Scientist: The target is an ArsR family transcriptional regulator from Kribbella, possibly just one domain of it: MSKPAMIHVTYIETTPEKLWEALTSGAFTQLYWFGRRIESDWTVGSPVRFYDSADDSLTDSGEVLLYDEPKTLAYTFKNEFLEARADEAPGRVTFTIEPAGKNVVKLQVVHDEIAEDTVEGWRNGWAPILANLKTYLETNRTLEITFS

The starting design is a 74-residue minibinder: SNVPPFLFYKLFMINNYITDLSKHLAAVQKSLAESPVGADQKRAEIADLKRNLKEAYELRARTEAKIEEAKAAQ

Where do they meet?

Colleague: The binder's first helix lays Pro5, Phe6, Tyr9, Phe12 and Met13 across a largely hydrophobic surface that includes target Phe34, Phe81, Gly125, Ile129 and Phe147. Both binder helices reach a target loop carrying Leu82, Glu83, Ala84 and Arg85. All structures and outcomes here are computed, so each verdict comes from a prediction and not from an experiment.

Scientist: Take that design as the template, the best so far, on which each substitution is made. The first trial puts valine in place of Tyr17, a first-helix residue resting against target Ala84 and Arg85. What happens?

Colleague: Computed binding is about the same, and the template stays. Valine touches target Leu82 instead, so the ring's contacts seem to be modest or easily replaced.

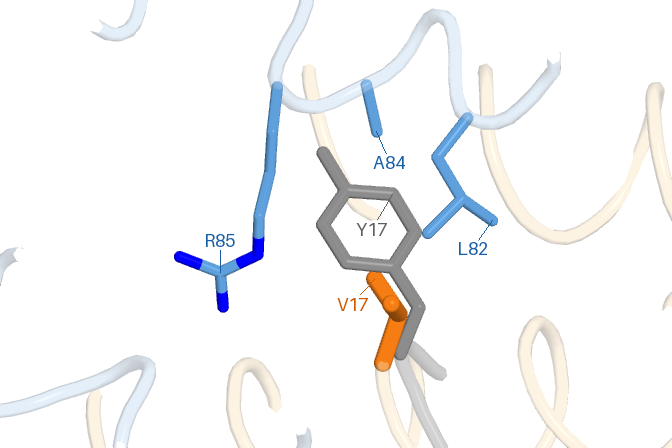
Valine (orange) in place of binder Tyr17 (gray), with target Leu82, Ala84 and Arg85 in blue. Each close-up shows one of several predicted models, with close polar atoms joined by dashes; a bond that most other predictions lack is treated as absent in the text.

Scientist: And aspartate in place of that same Tyr17?

Colleague: The modelled interface improves, and this becomes the template. Asp17 forms a salt bridge with target Arg85, probably supplying a charge partner that neither tyrosine nor valine can. Binder Met13, Asn16 and Leu59 also gain contacts.

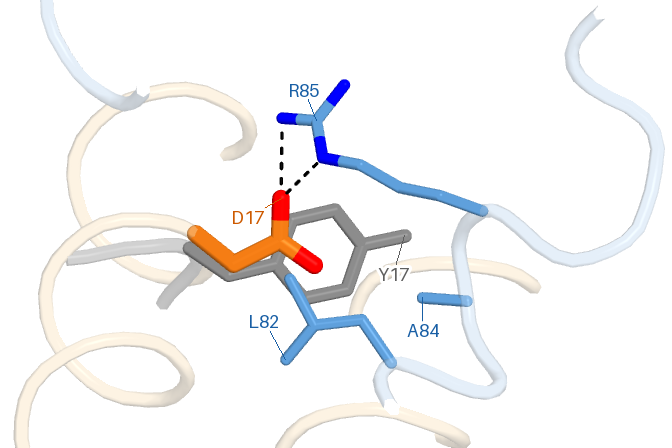
Aspartate in place of Tyr17, with target Leu82, Ala84 and Arg85.

Scientist: On the binder's second helix, Arg62 makes a salt bridge with target Glu83. What about histidine in place of Arg62?

Colleague: Predicted binding holds level, so the template keeps arginine. Histidine has no lasting contact with the target, which suggests that this bridge contributes little.

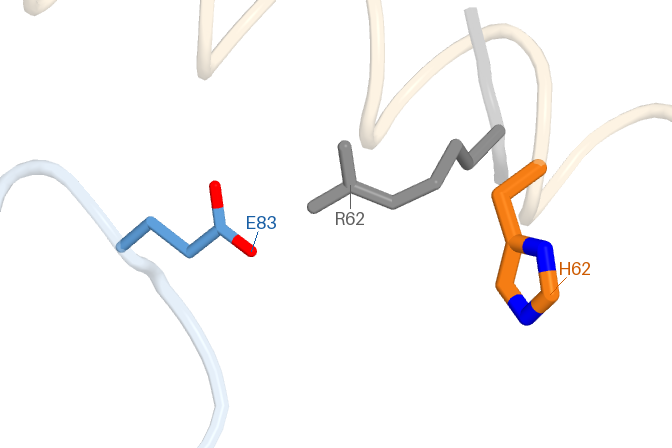
Histidine in place of Arg62, with target Glu83.

Scientist: What does methionine in place of Ile14 do, where the first helix lies against target Leu82?

Colleague: It is predicted to weaken binding, and isoleucine stays. Methionine touches the same leucine, so the contacts don't explain the difference.

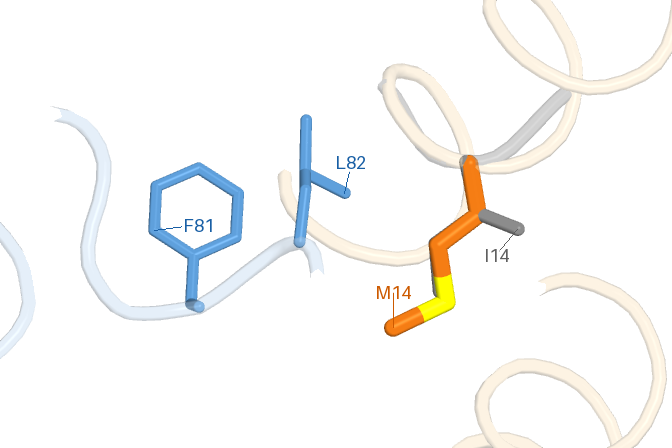
Methionine in place of Ile14, with target Phe81 and Leu82.

Scientist: The next trial has methionine in place of Tyr9 and glutamine in place of Phe12. Tyr9 contacts target Phe34, Arg36, Gly125, Ile129 and Phe147, and hydrogen-bonds to the Gly125 backbone. Phe12 meets target Asn124 and Phe147. How does the pair fare?

Colleague: The modelled interface deteriorates sharply, and neither is kept. Met9 retains the hydrophobic partners but loses target Arg36 and Gly125, hydrogen bond included. Gln12 only grazes target Phe147 and Ser148, and binder Met13 and Asn16 lose contacts too. The rings probably fill this surface better than flexible chains do, though the blame can't be divided between the substitutions.

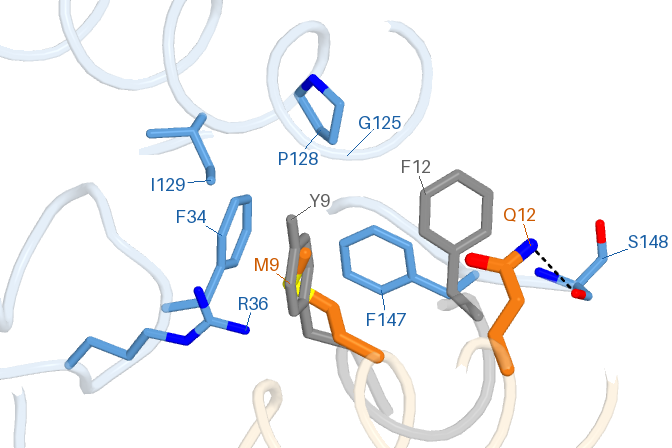
Methionine in place of Tyr9 and glutamine in place of Phe12, with target residues including Phe34, Gly125 and Phe147.

Scientist: Consider valine in place of Pro4, with leucine in place of Asn16. Pro4, in the loop before the first helix, touches target Ala54, while Asn16, within that helix, hydrogen-bonds to target Asn124.

Colleague: Computed binding goes down a long way, so the template stands. Val4 makes no stable contact, and Leu16 lies against target Asn124 but cannot hydrogen-bond through its side chain. Binder Asp17 and Asn52 also lose packing contacts. Losing the polar pairing may matter, as may losing proline's rigidity.

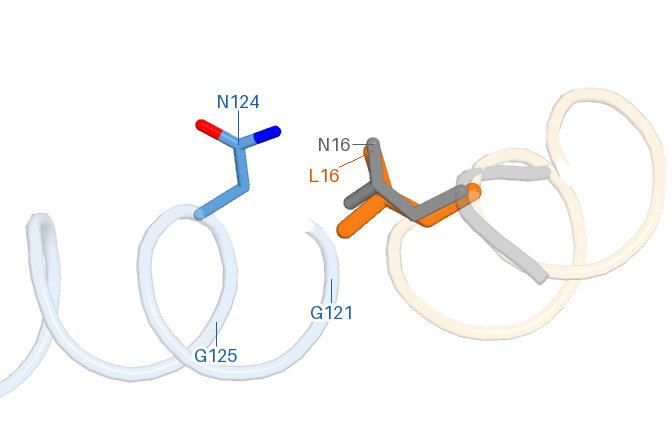
Leucine in place of Asn16, with target Gly121, Asn124 and Gly125.

Scientist: Leu59, on the second helix, sits against target Leu82 and Glu83. What about lysine in place of Leu59?

Colleague: That is predicted to weaken binding and is dropped. Lysine only brushes target Phe81, Leu82 and Glu83, forming no salt bridge, and binder Asn16 and His24 lose hydrogen bonds. A charge may be poorly accommodated beside this partly hydrophobic stretch, even with an acid nearby.

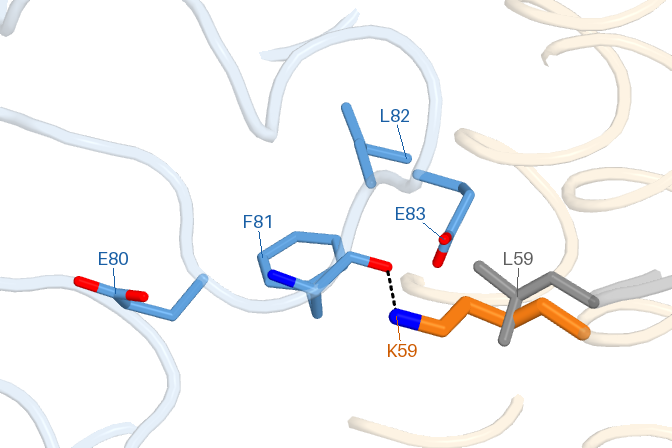
Lysine in place of Leu59, with target Phe81, Leu82 and Glu83.

Scientist: And proline in place of Asp17, the salt-bridge partner of target Arg85?

Colleague: The modelled interface deteriorates greatly, and aspartate stays. Proline hardly reaches the arginine, the bridge is gone, and binder His24 loses its hydrogen bond to target Asp117. Lacking a backbone amide hydrogen, proline probably disturbs the helix as well as removing the charge.

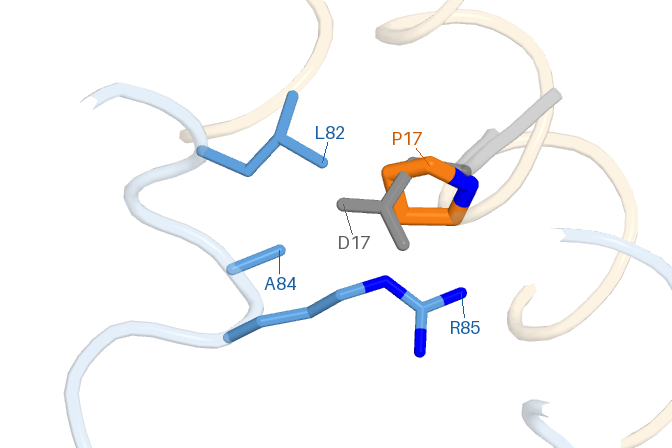
Proline in place of Asp17, with target Leu82, Ala84 and Arg85.

Scientist: On the second helix, Asn52 and Glu55 both touch target Ala84. What comes of lysine in place of Asn52 together with tyrosine in place of Glu55?

Colleague: Computed binding goes up, and both enter the template. Lys52 still meets target Ala84, Tyr55 lightly touches target Glu83 and Ala84, and binder Leu21 gains contact with target Arg85. Removing a negative charge near target Glu83 may help, but neither substitution can be credited alone.

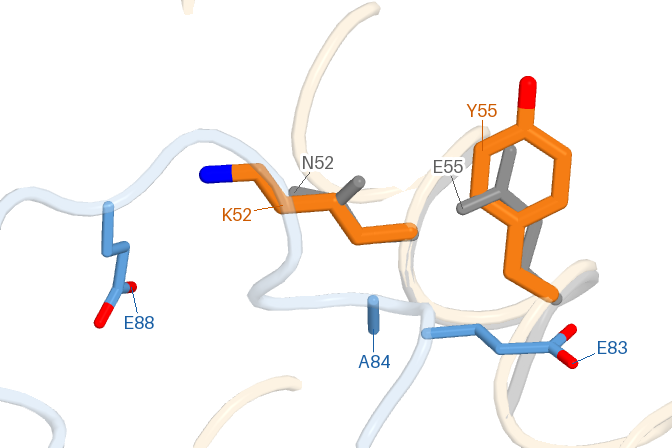
Lysine in place of Asn52 and tyrosine in place of Glu55, with target Glu83, Ala84 and Glu88.

Scientist: In this template Leu59 leans on target Glu83. How does isoleucine in place of Leu59 compare?

Colleague: The modelled interface is about as good, and leucine remains. Isoleucine keeps that contact, as seems reasonable for a similar hydrophobic side chain. A salt bridge appears between binder Lys52 and target Glu88, with no evident net benefit.

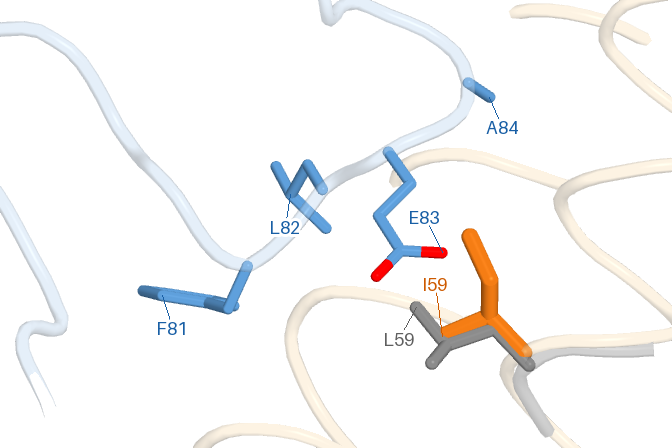
Isoleucine in place of Leu59, with target Phe81 through Ala84.

Scientist: Now take glutamate in place of Ile14 and tyrosine in place of Arg62. Here Ile14 just grazes target Leu82, and Arg62 pairs with target Glu83.

Colleague: Computed binding hardly moves, and neither is carried forward. Glu14 skims target Phe81 and Leu82, while Tyr62 finds no regular partner. Both positions look peripheral, although opposing effects could cancel, and the earlier methionine result remains unexplained.

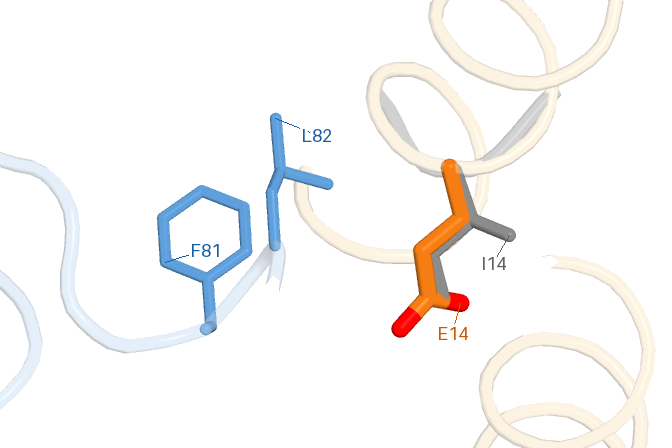
Glutamate in place of Ile14, with target Phe81 and Leu82.

Scientist: Asp17 now touches target Leu82 as well as bridging to Arg85. What about valine in place of Asp17?

Colleague: The modelled interface deteriorates, leaving the template as it is. Valine makes only glancing contact with that target loop, and binder Asn16 and Asp20 lose hydrogen bonds. Valine matches tyrosine in the first trial, but here it displaces a salt bridge, which likely accounts for the cost.

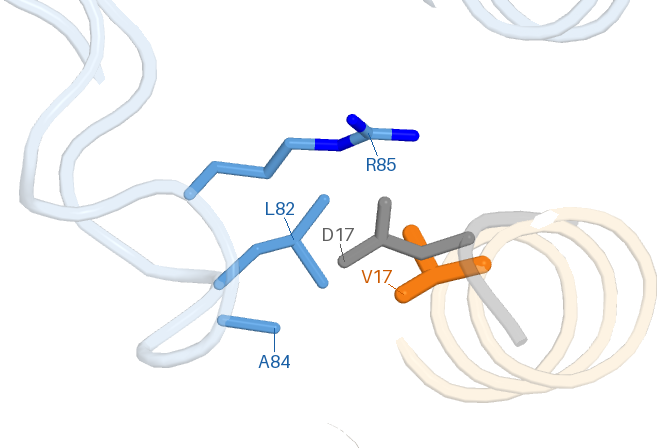
Valine in place of Asp17, with target Leu82, Ala84 and Arg85.

Scientist: What of leucine in place of Lys10, which lies along target Phe81 from the first helix, plus lysine in place of Arg62, the partner of target Glu83?

Colleague: Together they are predicted to weaken binding and are set aside. Leu10 still meets target Phe81, but Lys62 loses the bridge despite its positive charge, and binder Asp17 and Leu59 lose some packing. Since other replacements of Arg62 are tolerated, Leu10 is a plausible cause, though it isn't tested alone.

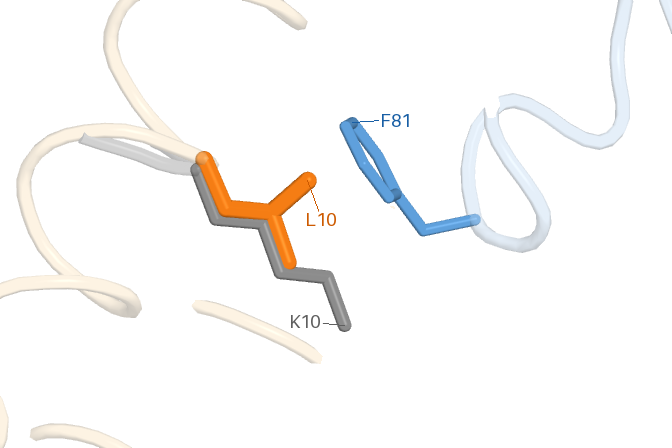
Leucine in place of Lys10, with target Phe81.

Scientist: Binder Leu59 and Arg62 both contact target Glu83. What happens with histidine in place of Leu59 and glutamate in place of Arg62?

Colleague: Computed binding goes down, so neither is adopted. His59 keeps the contact, Glu62 has no settled partner, and binder Asp20 loses its hydrogen bond to the target Gly121 backbone. Repulsion between Glu62 and target Glu83 could contribute, as could the more polar side chain at 59.

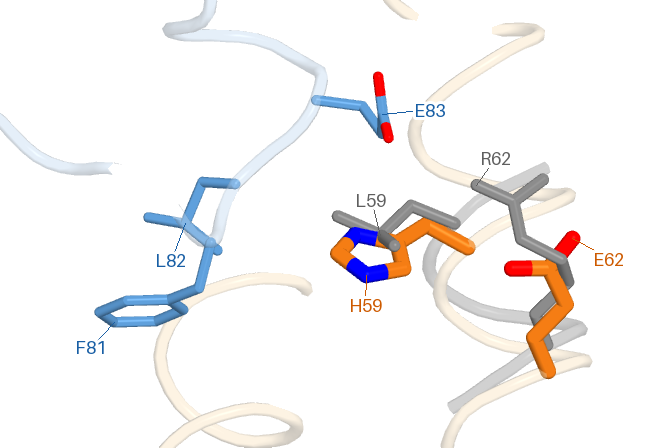
Histidine in place of Leu59 and glutamate in place of Arg62, with target Phe81, Leu82 and Glu83.

Scientist: And leucine in place of Pro4, the loop residue touching target Ala54?

Colleague: Predicted binding is essentially unchanged, and proline stays. Leu4 has no persistent contact, but binder Val3 takes over at target Ala54. That tolerance points toward Leu16 as the trouble in the earlier pair, without proving it, since that trial has valine at position 4.

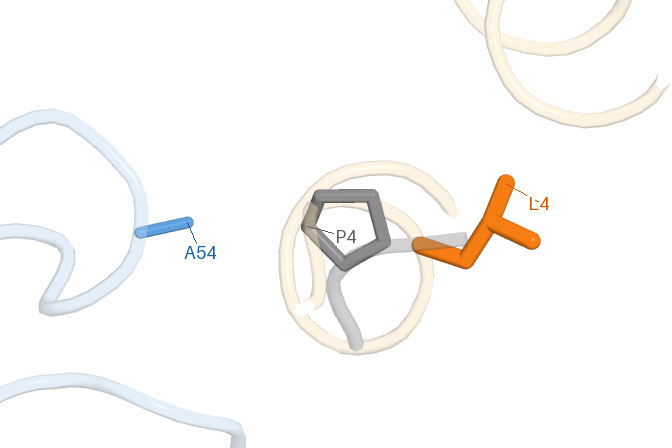
Leucine in place of Pro4, with target Ala54.

Scientist: What about isoleucine in place of Tyr9? The tyrosine still spans target Phe34, Arg36, Ile129 and Phe147 and hydrogen-bonds to Gly125.

Colleague: The modelled interface deteriorates, and tyrosine is retained. Like methionine, isoleucine keeps the hydrophobic partners but loses target Arg36 and Gly125, and binder Met13 also parts from that glycine. This single substitution shows that position 9 matters in itself, probably because tyrosine combines a broad ring with a hydroxyl that reaches the target backbone.

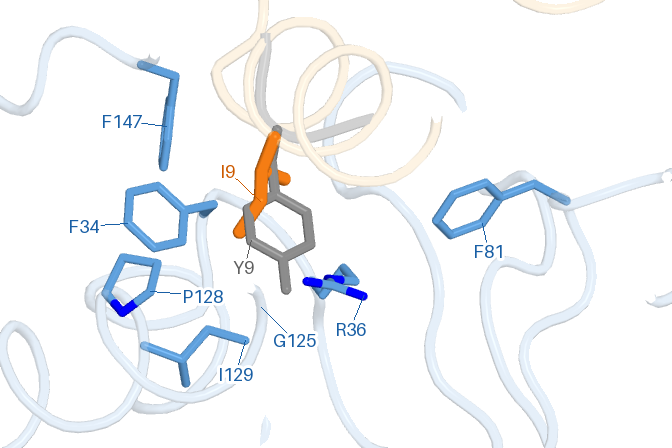
Isoleucine in place of Tyr9, with target residues including Phe34, Arg36, Gly125, Ile129 and Phe147.

Scientist: Binder Tyr55 is in light contact with target Glu83 and Ala84. What does isoleucine in place of Tyr55 do?

Colleague: It is predicted to strengthen binding and joins the template. Ile55 settles against both residues, and binder Met13 gains contact with target Trp122. A compact, branched side chain seems to fit this loop more closely than the long ring does.

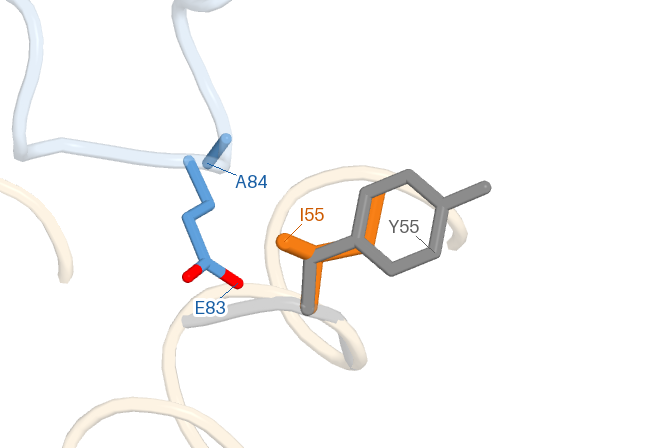
Isoleucine in place of Tyr55, with target Glu83 and Ala84.

Scientist: And alanine in place of Leu59, which still rests against target Glu83?

Colleague: Computed binding stays about level, so the template keeps leucine. Alanine scarcely reaches the glutamate, while binder Lys52 gains a salt bridge to target Glu88. Bulk at 59 appears dispensable, unless that bridge compensates.

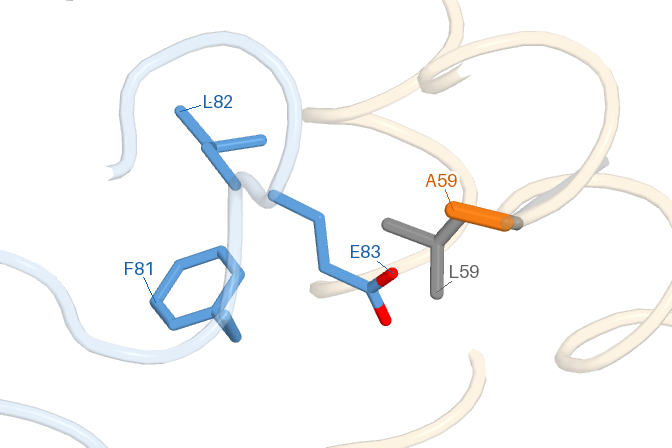
Alanine in place of Leu59, with target Phe81, Leu82 and Glu83.

Scientist: What about asparagine in place of Asp17, which touches target Leu82 and pairs with Arg85?

Colleague: Computed binding goes down, and aspartate stays. Asparagine only skims target Leu82, Ala84 and Arg85, without a salt bridge, and binder Leu21 loses contact with that arginine. Because asparagine is nearly the same shape but neutral, charge is the likely difference.

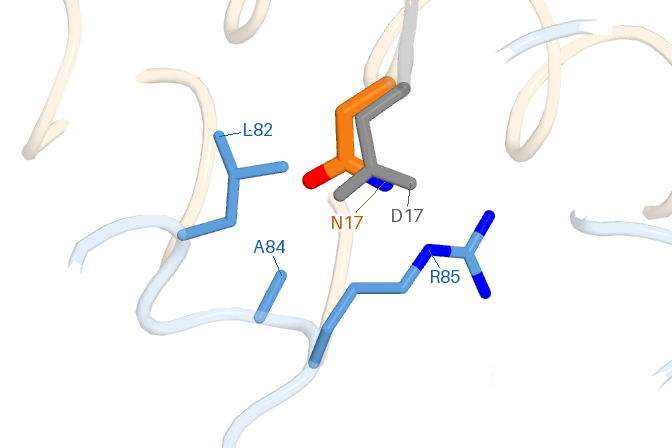
Asparagine in place of Asp17, with target Leu82, Ala84 and Arg85.

Scientist: Which design ranks best overall?

Colleague: The one with aspartate in place of Tyr17, lysine in place of Asn52 and isoleucine in place of Glu55. Its modelled interface is far better than the starting one and is predicted with confidence. Its sequence is: SNVPPFLFYKLFMINNDITDLSKHLAAVQKSLAESPVGADQKRAEIADLKRKLKIAYELRARTEAKIEEAKAAQ

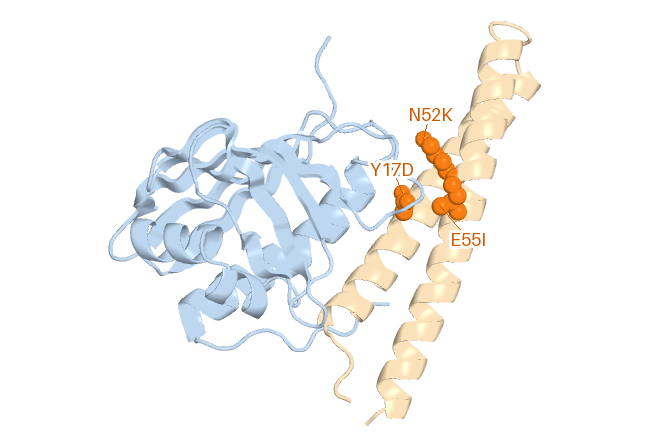
The whole final complex, with the target pale blue, the binder pale orange and side chains that differ from the start as orange spheres.

Scientist: So what does this target want from a binder?

Colleague: The predictions most clearly favor tyrosine at binder position 9, covering the hydrophobic patch and hydrogen-bonding to target Gly125, and aspartate at 17, facing target Arg85. At 55 they favor compact, hydrophobic isoleucine against target Glu83 and Ala84. An aromatic Phe12 and a hydrogen-bonding Asn16 also look worth keeping in the binder, as do Lys10 and Lys52, though that evidence comes from paired substitutions. Binder Phe6, Met13, Asp20 and His24 extend the interface but are never varied.

There is more latitude at binder positions 4, 59 and 62, which accept leucine, isoleucine or alanine, and histidine, respectively. The predictions argue against aliphatic replacements for Tyr9, methionine at 14, lysine at 59 and possibly acids near target Glu83. They also disfavor every neutral residue tried at 17, especially proline.